PadR-family transcriptional regulators control genes by binding DNA, and the target here is one from the archaeal lineage Candidatus Woesearchaeota. The site is almost entirely helical, and its chemistry is mixed: phenylalanines, leucines and other nonpolar side chains lie among lysines and arginines. A binder has to cover the greasy part without leaving the positive charges unanswered. The binder is a nanobody, numbered sequentially along the chain shown. Every structure and every outcome below is computed, not measured, so experiments might disagree.

Target sequence: MNPVFDYINKMREDCNMKGFLEFQVLSMIGKRDMCGSEIRVEIGKRKGCIPSPGTVYPVLKDLNEKGLIKETKTSGKEKKYSITQKGRKELLRNKRIFLTMFKEIVS

Starting nanobody: QVQLVESGGGLVQPRGSLRLSCAASGFTSDFLFMSWYRQAPGKEREMVSTILAVGGITNYSDSVKGRFTISRDNAKNTVYLHMNSLKPEDTAVYYCNAMSPSAFPWGQGTQVTVSS

Computed backbone of the complex, before any changes:
Amino acid sequence: MNPVFDYINKMREDCNMKGFLEFQVLSMIGKRDMCGSEIRVEIGKRKGCIPSPGTVYPVLKDLNEKGLIKETKTSGKEKKYSITQKGRKELLRNKRIFLTMFKEIVS
Amino acid sequence: QVQLVESGGGLVQPRGSLRLSCAASGFTSDFLFMSWYRQAPGKEREMVSTILAVGGITNYSDSVKGRFTISRDNAKNTVYLHMNSLKPEDTAVYYCNAMSPSAFPWGQGTQVTVSS
């Protein structure tokens, strides 16, 4: 049993890793403007994690309320989001947090 | 649109060595770690080794520890798997994978065959 490999596989397969989903959503929006359905499709392509609308839309609401993303333009019936400058700073912080946690698990 | 391409596989005699390469192209700045997996015929894909994108910390499965070394060349966006003391049970297709919050790209795989 390798606890490092178990942790990595959990990150790939488990949509219920609380802080990681916010990091995923923010990172995707940072690459291009996206709506909730596009985010679910993109995560679902990885087969290990298919978050429900009941999971993704509260994350978008929270990120928007924190000023990390902003609404830009409606795509059909669904709002599209852009990352803000504050959101880009938060991405860098999240990357450091997850790498630090991984380093602690390995050590 | 991140792509990973493995190379360096081939036929090798027992106790021989090979170096596998995984070249990454596209947006790689959000990679957290890169890993090598392998899949032997009739078996499930298993992780062999992993390396953090920053700091160079590595980890290995028990079956390869002491024989395989993972390393990274940041300038080339390439990860290597140096395989020494190869055994017939190392025969498999070896896959490269990267983990990021936005993408989980896989390579196409490279065949390693260790003759008996």
């Amino acid at each position: 049993m390798n606890p490092v490999f178990d942790y990595i596989n959990k990150m790939r397969e488990d949509c219920n890793m609380k802080g990681f989903l916010e990091f995923q959503v923010l990172s995707m929006i940072g690459k291009r403007d996206m709506c909730g359905s596009e985010i679910r499709v993109e995560i679902g392509k990885r087969k290990g994690c298919i978050p429900s609308p009941g999971t993704v839309y509260p994350v978008l609401k929270d990120l928007n309320e924190k000023g990390l993303i902003k609404e830009t333009k409606t795509s059909g019936k669904e709002k599209k989001y852009s990352i803000t400058q504050k959101g880009r700073k938060e991405l860098l912080r999240n990357k450091r947090i997850f790498l630090t946690m991984f380093k602690e698990i390995v050590s | 649109q991140v792509q990973l391409v493995e190379s360096g596989g081939g036929l090798v005699q027992p106790r021989g060595s090979l170096r596998l390469s995984c070249a990454a192209s596209g947006f790689t700045s959000d990679f957290l770690f890169m890993s090598w997996y392998r899949q032997a015929p009739g078996k499930e894909r298993e992780m062999v080794s992993t390396i953090l994108a920053v700091g160079g910390i590595t980890n290995y499965s028990d079956s390869v520890k002491g024989r395989f070394t993972i390393s990274r060349d940041n300038a080339k966006n390439t990860v290597y798997l140096h395989m020494n003391s190869l055994k017939p049970e190392d025969t498999a297709v070896y896959y490269c994978n990267a983990m990021s919050p936005s993408a989980f790209p896989w390579g196409q795989g490279t065949q390693v065959t260790v003759s008996s």

In the starting model, CDR1 places L32 against the target's F23 and L99, and F33 against its I8 and M11. In CDR2, I57 meets the target's K103 and V106, while N59 hydrogen-bonds to its N2. In CDR3, P101 lies on the target's F23, Q24 and S27, and F104 on its R12, F20 and R46. This design is the first template.

The first mutant is F27->Q/S102->L. In the template, F27 in CDR1 lies against the target's K31, and S102 in CDR3 touches S27 and K31, with a hydrogen bond to K31. Predicted binding is greatly improved, and the mutant becomes the template. Q27 keeps only a light contact with K31, whereas L102 covers S27, M28 and K31 and its backbone hydrogen-bonds to R46. A nonpolar leucine probably suits M28 better than serine does, though the two mutations are not separated.

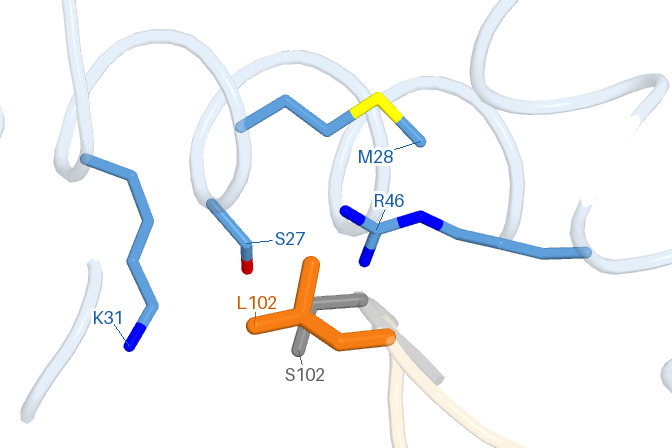
S102->L with the target's S27, M28, K31 and R46; the old side chain is gray, the new one orange and the target's residues blue. Each close-up shows one of several predicted models, with close polar atoms joined by dashes; a bond that most other predictions lack is treated as absent in the text.

V54->E/N97->E places an acid in each of two loops. V54 in CDR2 rests on the target's L99; N97 in CDR3 has no steady target contact. The modelled interface improves, and both mutations are carried forward. E54 now forms a salt bridge with K95 while keeping L99, and E97 forms one with R12. Pairing acids with exposed bases is the likely benefit, although how much each contributes is unknown.

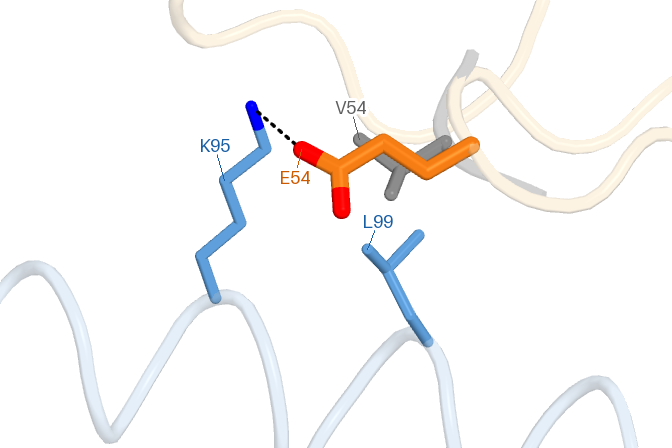
V54->E beside the target's K95 and L99.

S29->L/D30->G changes neighbouring CDR1 positions. S29 hydrogen-bonds to the target's K95 through its backbone, and D30 only grazes the same lysine. Predicted binding is sharply reduced, so the template stays. The model no longer settles on a reliable pose, which leaves no new contacts to read. Since the bond at 29 comes from the backbone, the loss of serine's side chain does not by itself explain the result.

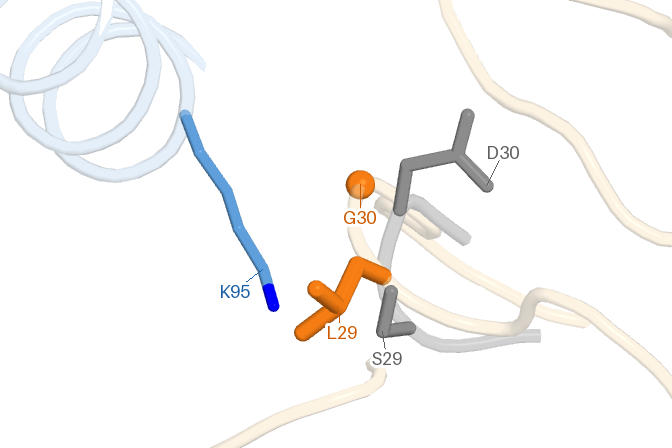
S29->L and D30->G near the target's K95.

In E54->W/N59->M, both mutations fall in CDR2. E54 holds its salt bridge with the target's K95 and touches L99; N59 hydrogen-bonds to N2 and leans on V4. The modelled interface deteriorates badly, with no dependable pose, and the template is kept. Tryptophan has no negative charge for K95, and methionine lacks the amide that asparagine offers N2, so lost polar partners are a reasonable suspicion.

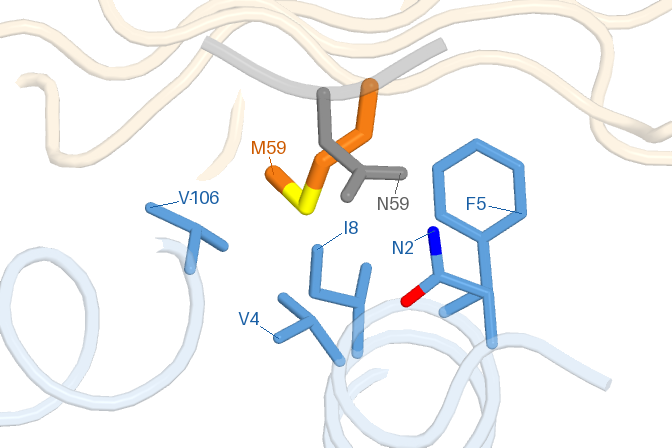
N59->M with the target's N2, V4, F5, I8 and V106.

L32->S/N59->D/F104->V touches three loops. L32 in CDR1 covers the target's F23 and K95, N59 in CDR2 bonds to N2 and contacts V4, and F104 in CDR3 lies on R12, F20 and K47. Predicted binding falls a long way, and the mutant is dropped. Again the model finds no trustworthy pose. Serine and valine both surrender nonpolar bulk that the template uses, which may contribute, but the three mutations cannot be told apart.

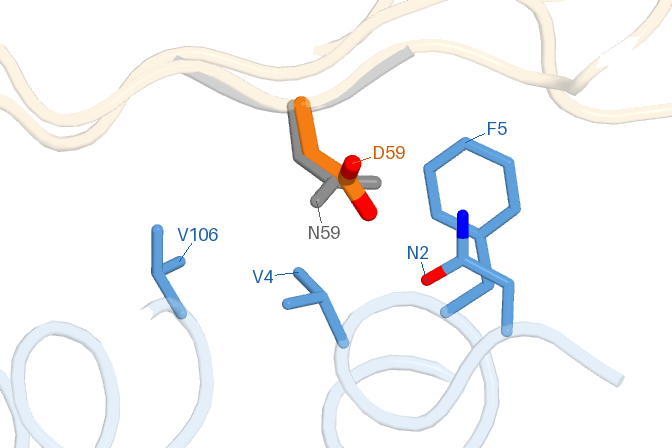
N59->D, with the mutant laid onto the earlier design's pose, near the target's N2, V4, F5 and V106.

L52->A/E97->N/S100->T trims CDR2 and alters CDR3 twice. L52 spans the target's L99, F102 and K103; E97 forms the salt bridge with R12; S100 just brushes F20. Predicted binding is reduced, and the template stands. A52 keeps only F102, N97 has a slight contact with R12, and T100 behaves like the serine before it. Less nonpolar cover and a missing charge pair both fit the loss, without showing which matters more.

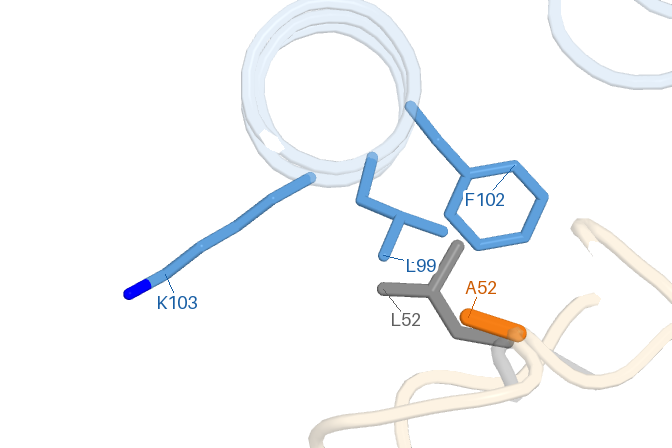
L52->A with the target's L99, F102 and K103.

F31->D/L52->E/E97->W goes further at two of those positions. F31 in CDR1 merely skims the target's K95, L52 covers L99, F102 and K103, and E97 pairs with R12. The outcome is a steep drop in predicted binding, with no stable pose, and the template is unchanged. A charge at 52 would probably sit poorly beside L99 and F102, although K103 is close enough to keep that reading tentative.

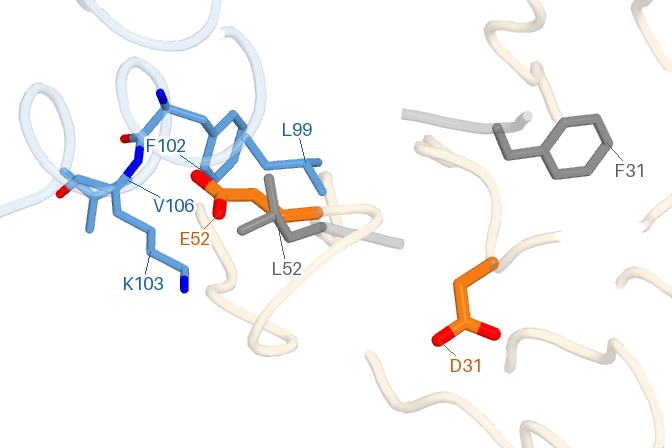
L52->E and F31->D, with the mutant laid onto the earlier design's pose, near the target's L99, F102, K103 and V106.

D30->G/L102->M is a gentler test. D30 has a slight contact with the target's K95, while L102 covers S27, M28 and K31 and its backbone bonds to R46. The modelled interface deteriorates, and neither mutation is kept. M102 reproduces all of leucine's listed contacts, G30 has none that lasts, and the backbone bond from the binder's P101 to Q24 disappears. That missing bond may matter, but the contacts do not settle the cause.

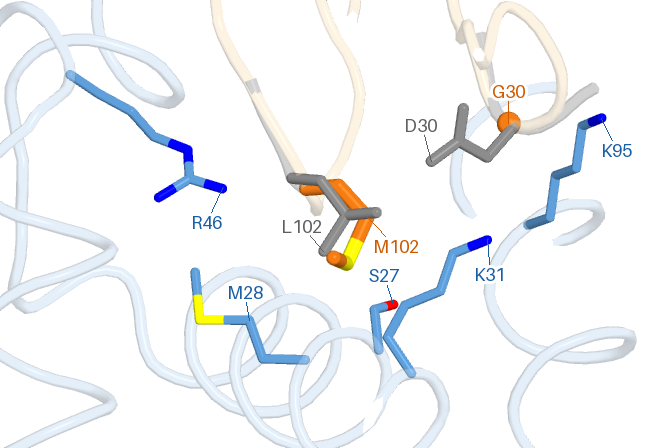
L102->M and D30->G with the target's S27, M28, K31, R46 and K95.

F33->R/I57->L alters two nonpolar positions. F33 in CDR1 is buried against the target's I8, M11 and F102, and I57 in CDR2 meets K103 and V106. Predicted binding is heavily reduced, and the template remains. No reliable pose emerges. Arginine's charge is a likely mismatch for the nonpolar group around 33, whereas isoleucine to leucine is a mild change; still, the pair was tested only together.

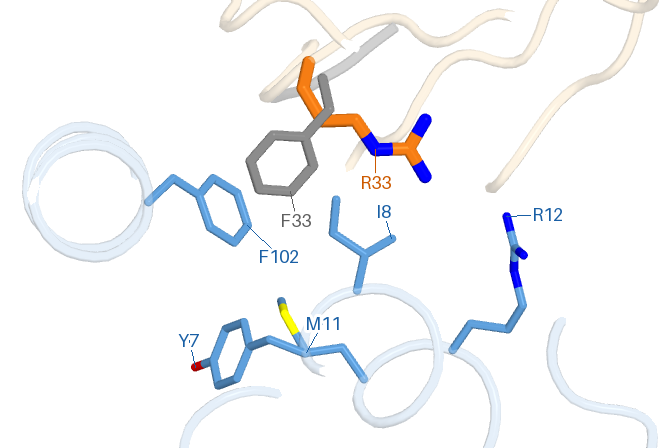
F33->R with the target's Y7, I8, M11, R12 and F102.

D30->E/L52->F keeps the acid at 30 but lengthens it, and puts an aromatic ring at 52. D30 grazes the target's K95; L52 lies on L99, F102 and K103. Predicted binding is reduced, so the template does not change. E30 does gain a salt bridge with K31, but F52 touches V4 and F102 and gives up L99 and K103, while the binder's T50 loses F102. The new charge pair apparently does not compensate for the altered nonpolar contacts.

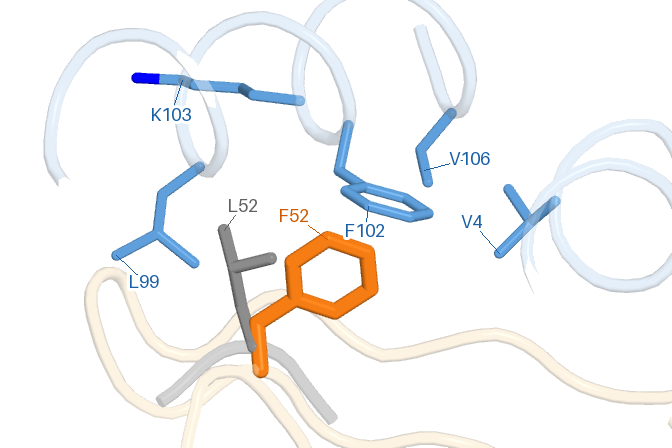
L52->F with the target's V4, L99, F102, K103 and V106.

M34->I/A103->G pairs a CDR1 residue that has no steady target contact with a CDR3 residue, A103, that rests on the target's R46. This time the modelled interface improves, and the mutant becomes the template. I34 still makes no steady contact, and G103 touches R46 only lightly. Nothing in these contacts explains the gain, so any effect on the binder's own loops remains a guess.

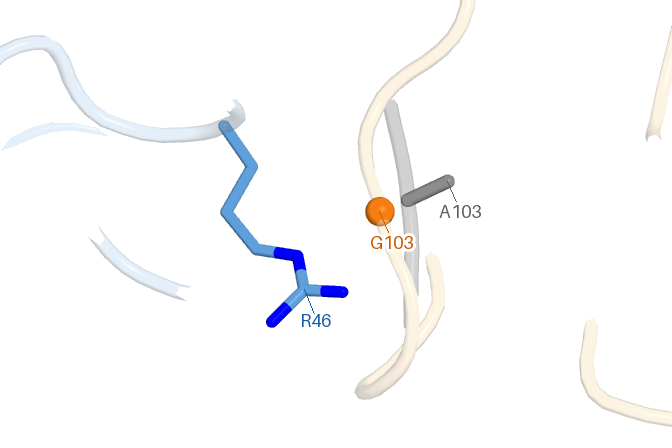
A103->G near the target's R46.

Q27->F/M99->V restores the original phenylalanine in CDR1 and shortens a CDR3 side chain. Q27 has a faint contact with the target's K31, and M99 lies against I8 and R12. Predicted binding is reduced, and the template holds. F27 touches K31 as lightly as glutamine did, while V99 makes only slight contact with I8 and M11. Valine's smaller nonpolar surface is one plausible reason, but the phenylalanine may share the blame.

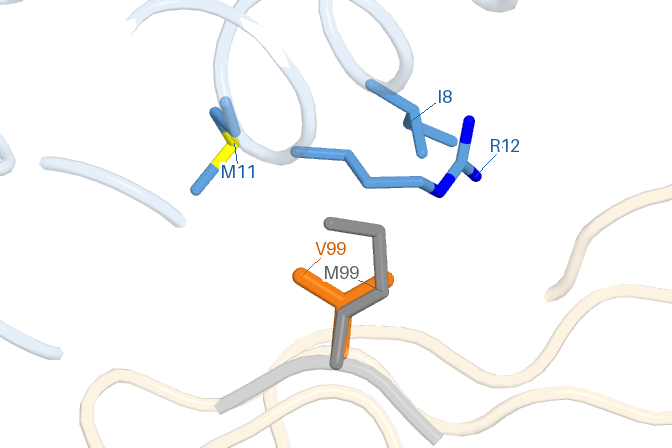
M99->V with the target's I8, M11 and R12.

T58->P/L102->S brings proline into CDR2 and serine back into CDR3. T58 skims the target's V106; L102 covers S27, M28 and K31, with its backbone bonded to R46. Predicted binding is greatly reduced, and both mutations are rejected. S102 still reaches the same residues and adds a hydrogen bond to K31, and D30 gains one to S27. Meanwhile the binder's F33 loses Y7, T50 loses F102 and L52 loses L99, so added polar bonds seem a poor trade for nonpolar contact.

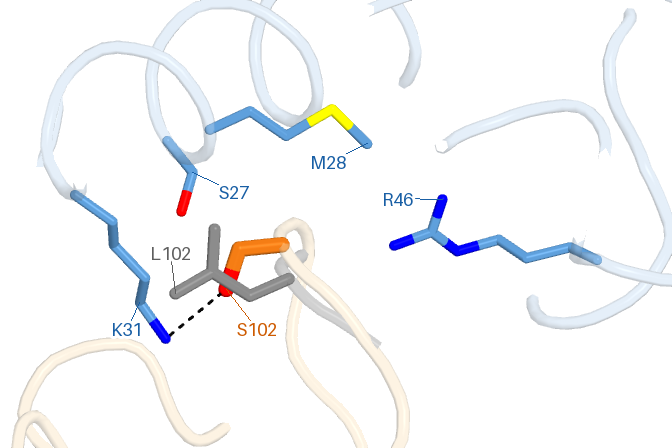
L102->S with the target's S27, M28, K31 and R46.

F33->V/P101->T alters one residue in CDR1 and one in CDR3. F33 sits among the target's Y7, I8, M11 and F102; P101 lies on F23, Q24 and S27. The modelled interface deteriorates markedly, and the template is retained. V33 reaches F98 and F102 but not the other three, while T101 keeps F23 and S27 and gains a hydrogen bond to S27. Valine is probably too small to replace the aromatic ring, though threonine's share is unknown.

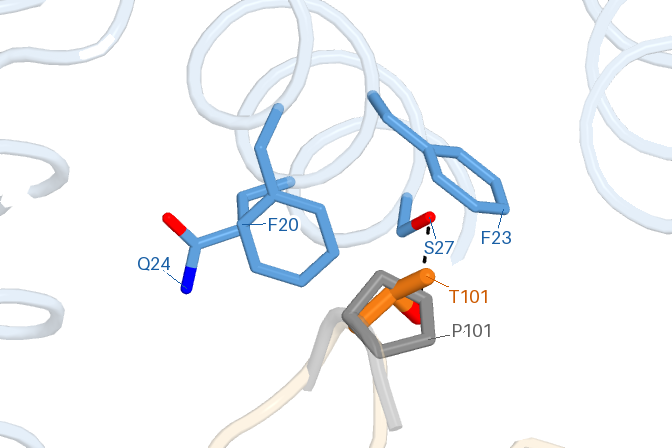
P101->T with the target's F20, F23, Q24 and S27.

L52->A/E97->N/M99->V combines three mutations already seen in other company. L52 touches the target's L99 and F102, E97 pairs with R12, and M99 meets I8 and R12. Predicted binding is improved, and the mutant becomes the template. A52 keeps F102, N97 only brushes R12, and V99 rests on M11. Elsewhere in the binder, Y37 bonds to N9, T50 reaches F5 and W106 reaches R12. Smaller side chains may let these neighbours fit better, but no single mutation earns the credit.

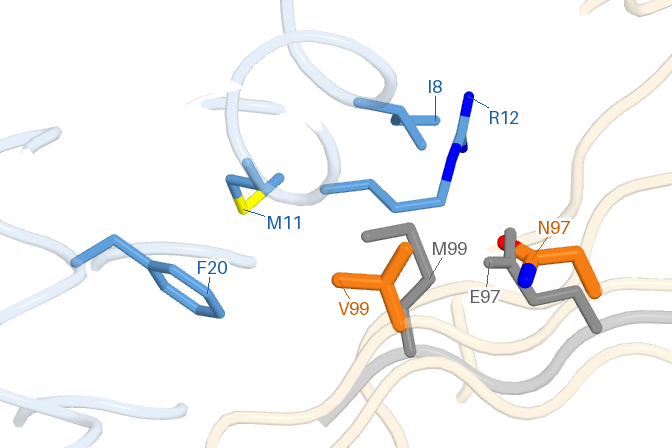
M99->V and E97->N with the target's I8, M11, R12 and F20.

T58->P/S100->T involves two peripheral residues: T58 grazes the target's V106, and S100 grazes F20. Predicted binding nevertheless drops sharply, and the template is unaffected. P58 has no steady contact and T100 is as light as serine was, but the binder's I57, next to the new proline, loses F102, K103 and V106. Proline's rigidity may disturb that stretch of CDR2.

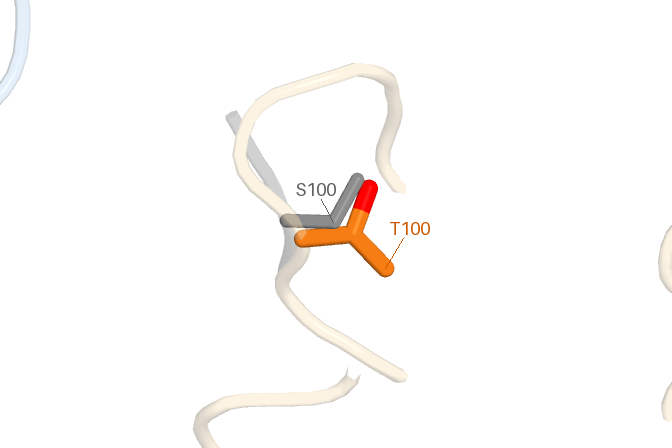
S100->T, with no target residue close enough to be drawn.

A52->L/G55->E returns the leucine to CDR2 and adds an acid nearby. A52 rests on the target's F102, and G55 has no steady contact. Predicted binding is strongly reduced, and the mutant is set aside. The whole pose changes: L52 now lightly touches L92, K95 and L99, while E55 lies on L92 and K95 and forms a salt bridge with K95. One satisfied lysine evidently does not secure the original interface.

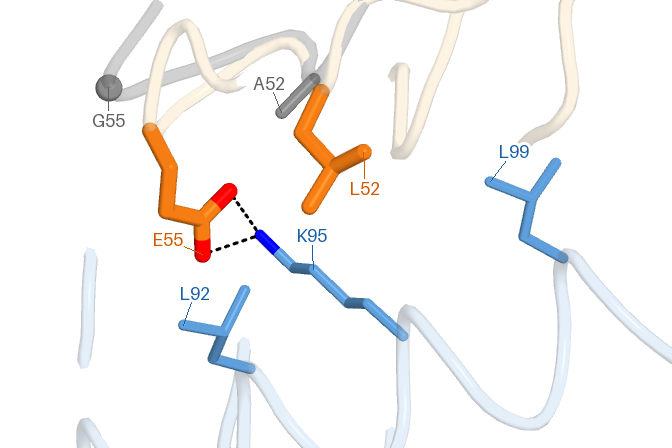
A52->L and G55->E, with the old binder laid onto the new pose, near the target's L92, K95 and L99.

F31->I/A53->I/T58->P changes three residues at the edge of the contact. F31 skims the target's K95, A53 skims L99 and T58 skims V106. Predicted binding is reduced, and the template is not replaced. I31 touches K95 as lightly as before, and I53 and P58 make no steady contact. The binder's E54, itself unmutated, loses its salt bridge with K95, which plausibly accounts for some of the decline.

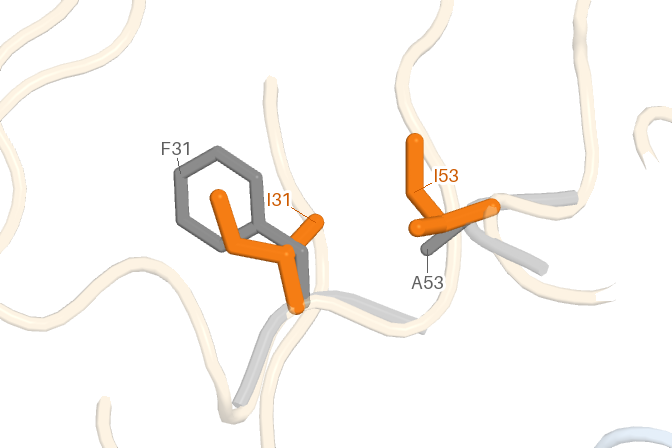
F31->I and A53->I, with no target residue close enough to be drawn.

The best design overall is therefore the L52->A/E97->N/M99->V mutant, whose predicted binding is far better than the starting nanobody's. It differs from the start by F27->Q, M34->I, L52->A, V54->E, M99->V, S102->L and A103->G; position 97 is back to asparagine.

Final nanobody: QVQLVESGGGLVQPRGSLRLSCAASGQTSDFLFISWYRQAPGKEREMVSTIAAEGGITNYSDSVKGRFTISRDNAKNTVYLHMNSLKPEDTAVYYCNAVSPLGFPWGQGTQVTVSS

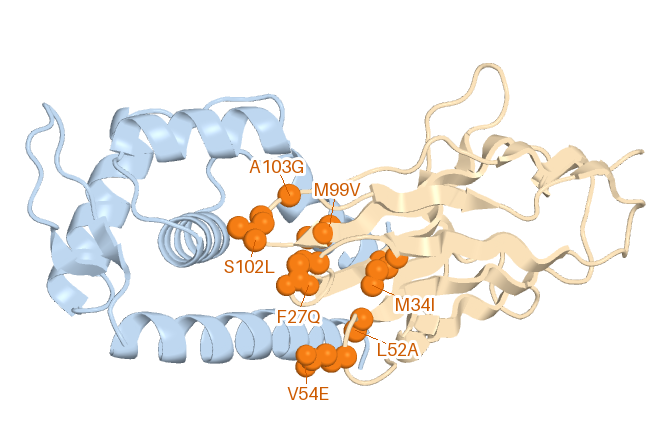
The whole final complex, with the target pale blue, the binder pale orange and the side chains that differ from the start shown as orange spheres.

What this target wants, as far as the predictions go, is a nonpolar core with a few well-placed polar contacts. F33 is central, set among the target's Y7, I8, M11, L99 and F102; the predictions favor keeping its aromatic ring, since both arginine and valine appear in strongly weakened mutants. L32 on F23, I57 on F102 and V106, and F104 on M11 and F20 add to that core. In CDR3, P101 and L102 cover the stretch from F23 to K31, and leucine at 102 is the favored choice over serine or methionine, though never tested alone.

The polar contacts are more specific. An acid at 54 suits K95, and asparagine at 59 suits N2; replacing either coincides with a large predicted loss. S29 and Y60 contribute backbone bonds to K95 and N2, so the shape of those loops deserves protection. An acid at 97 can reach R12 but looks dispensable, because the best design lacks it.

Some positions depend on their surroundings. Alanine at 52 and valine at 99 each appear in both weakened and improved mutants, so they are best judged together with their neighbours. The predictions advise against proline at 58, which accompanies a loss every time, against a charge at 33, and against changing D30 without a separate test. A new salt bridge or hydrogen bond is not enough reason to give up nonpolar cover. Because most mutations were made in groups, testing them singly would be the most useful next step.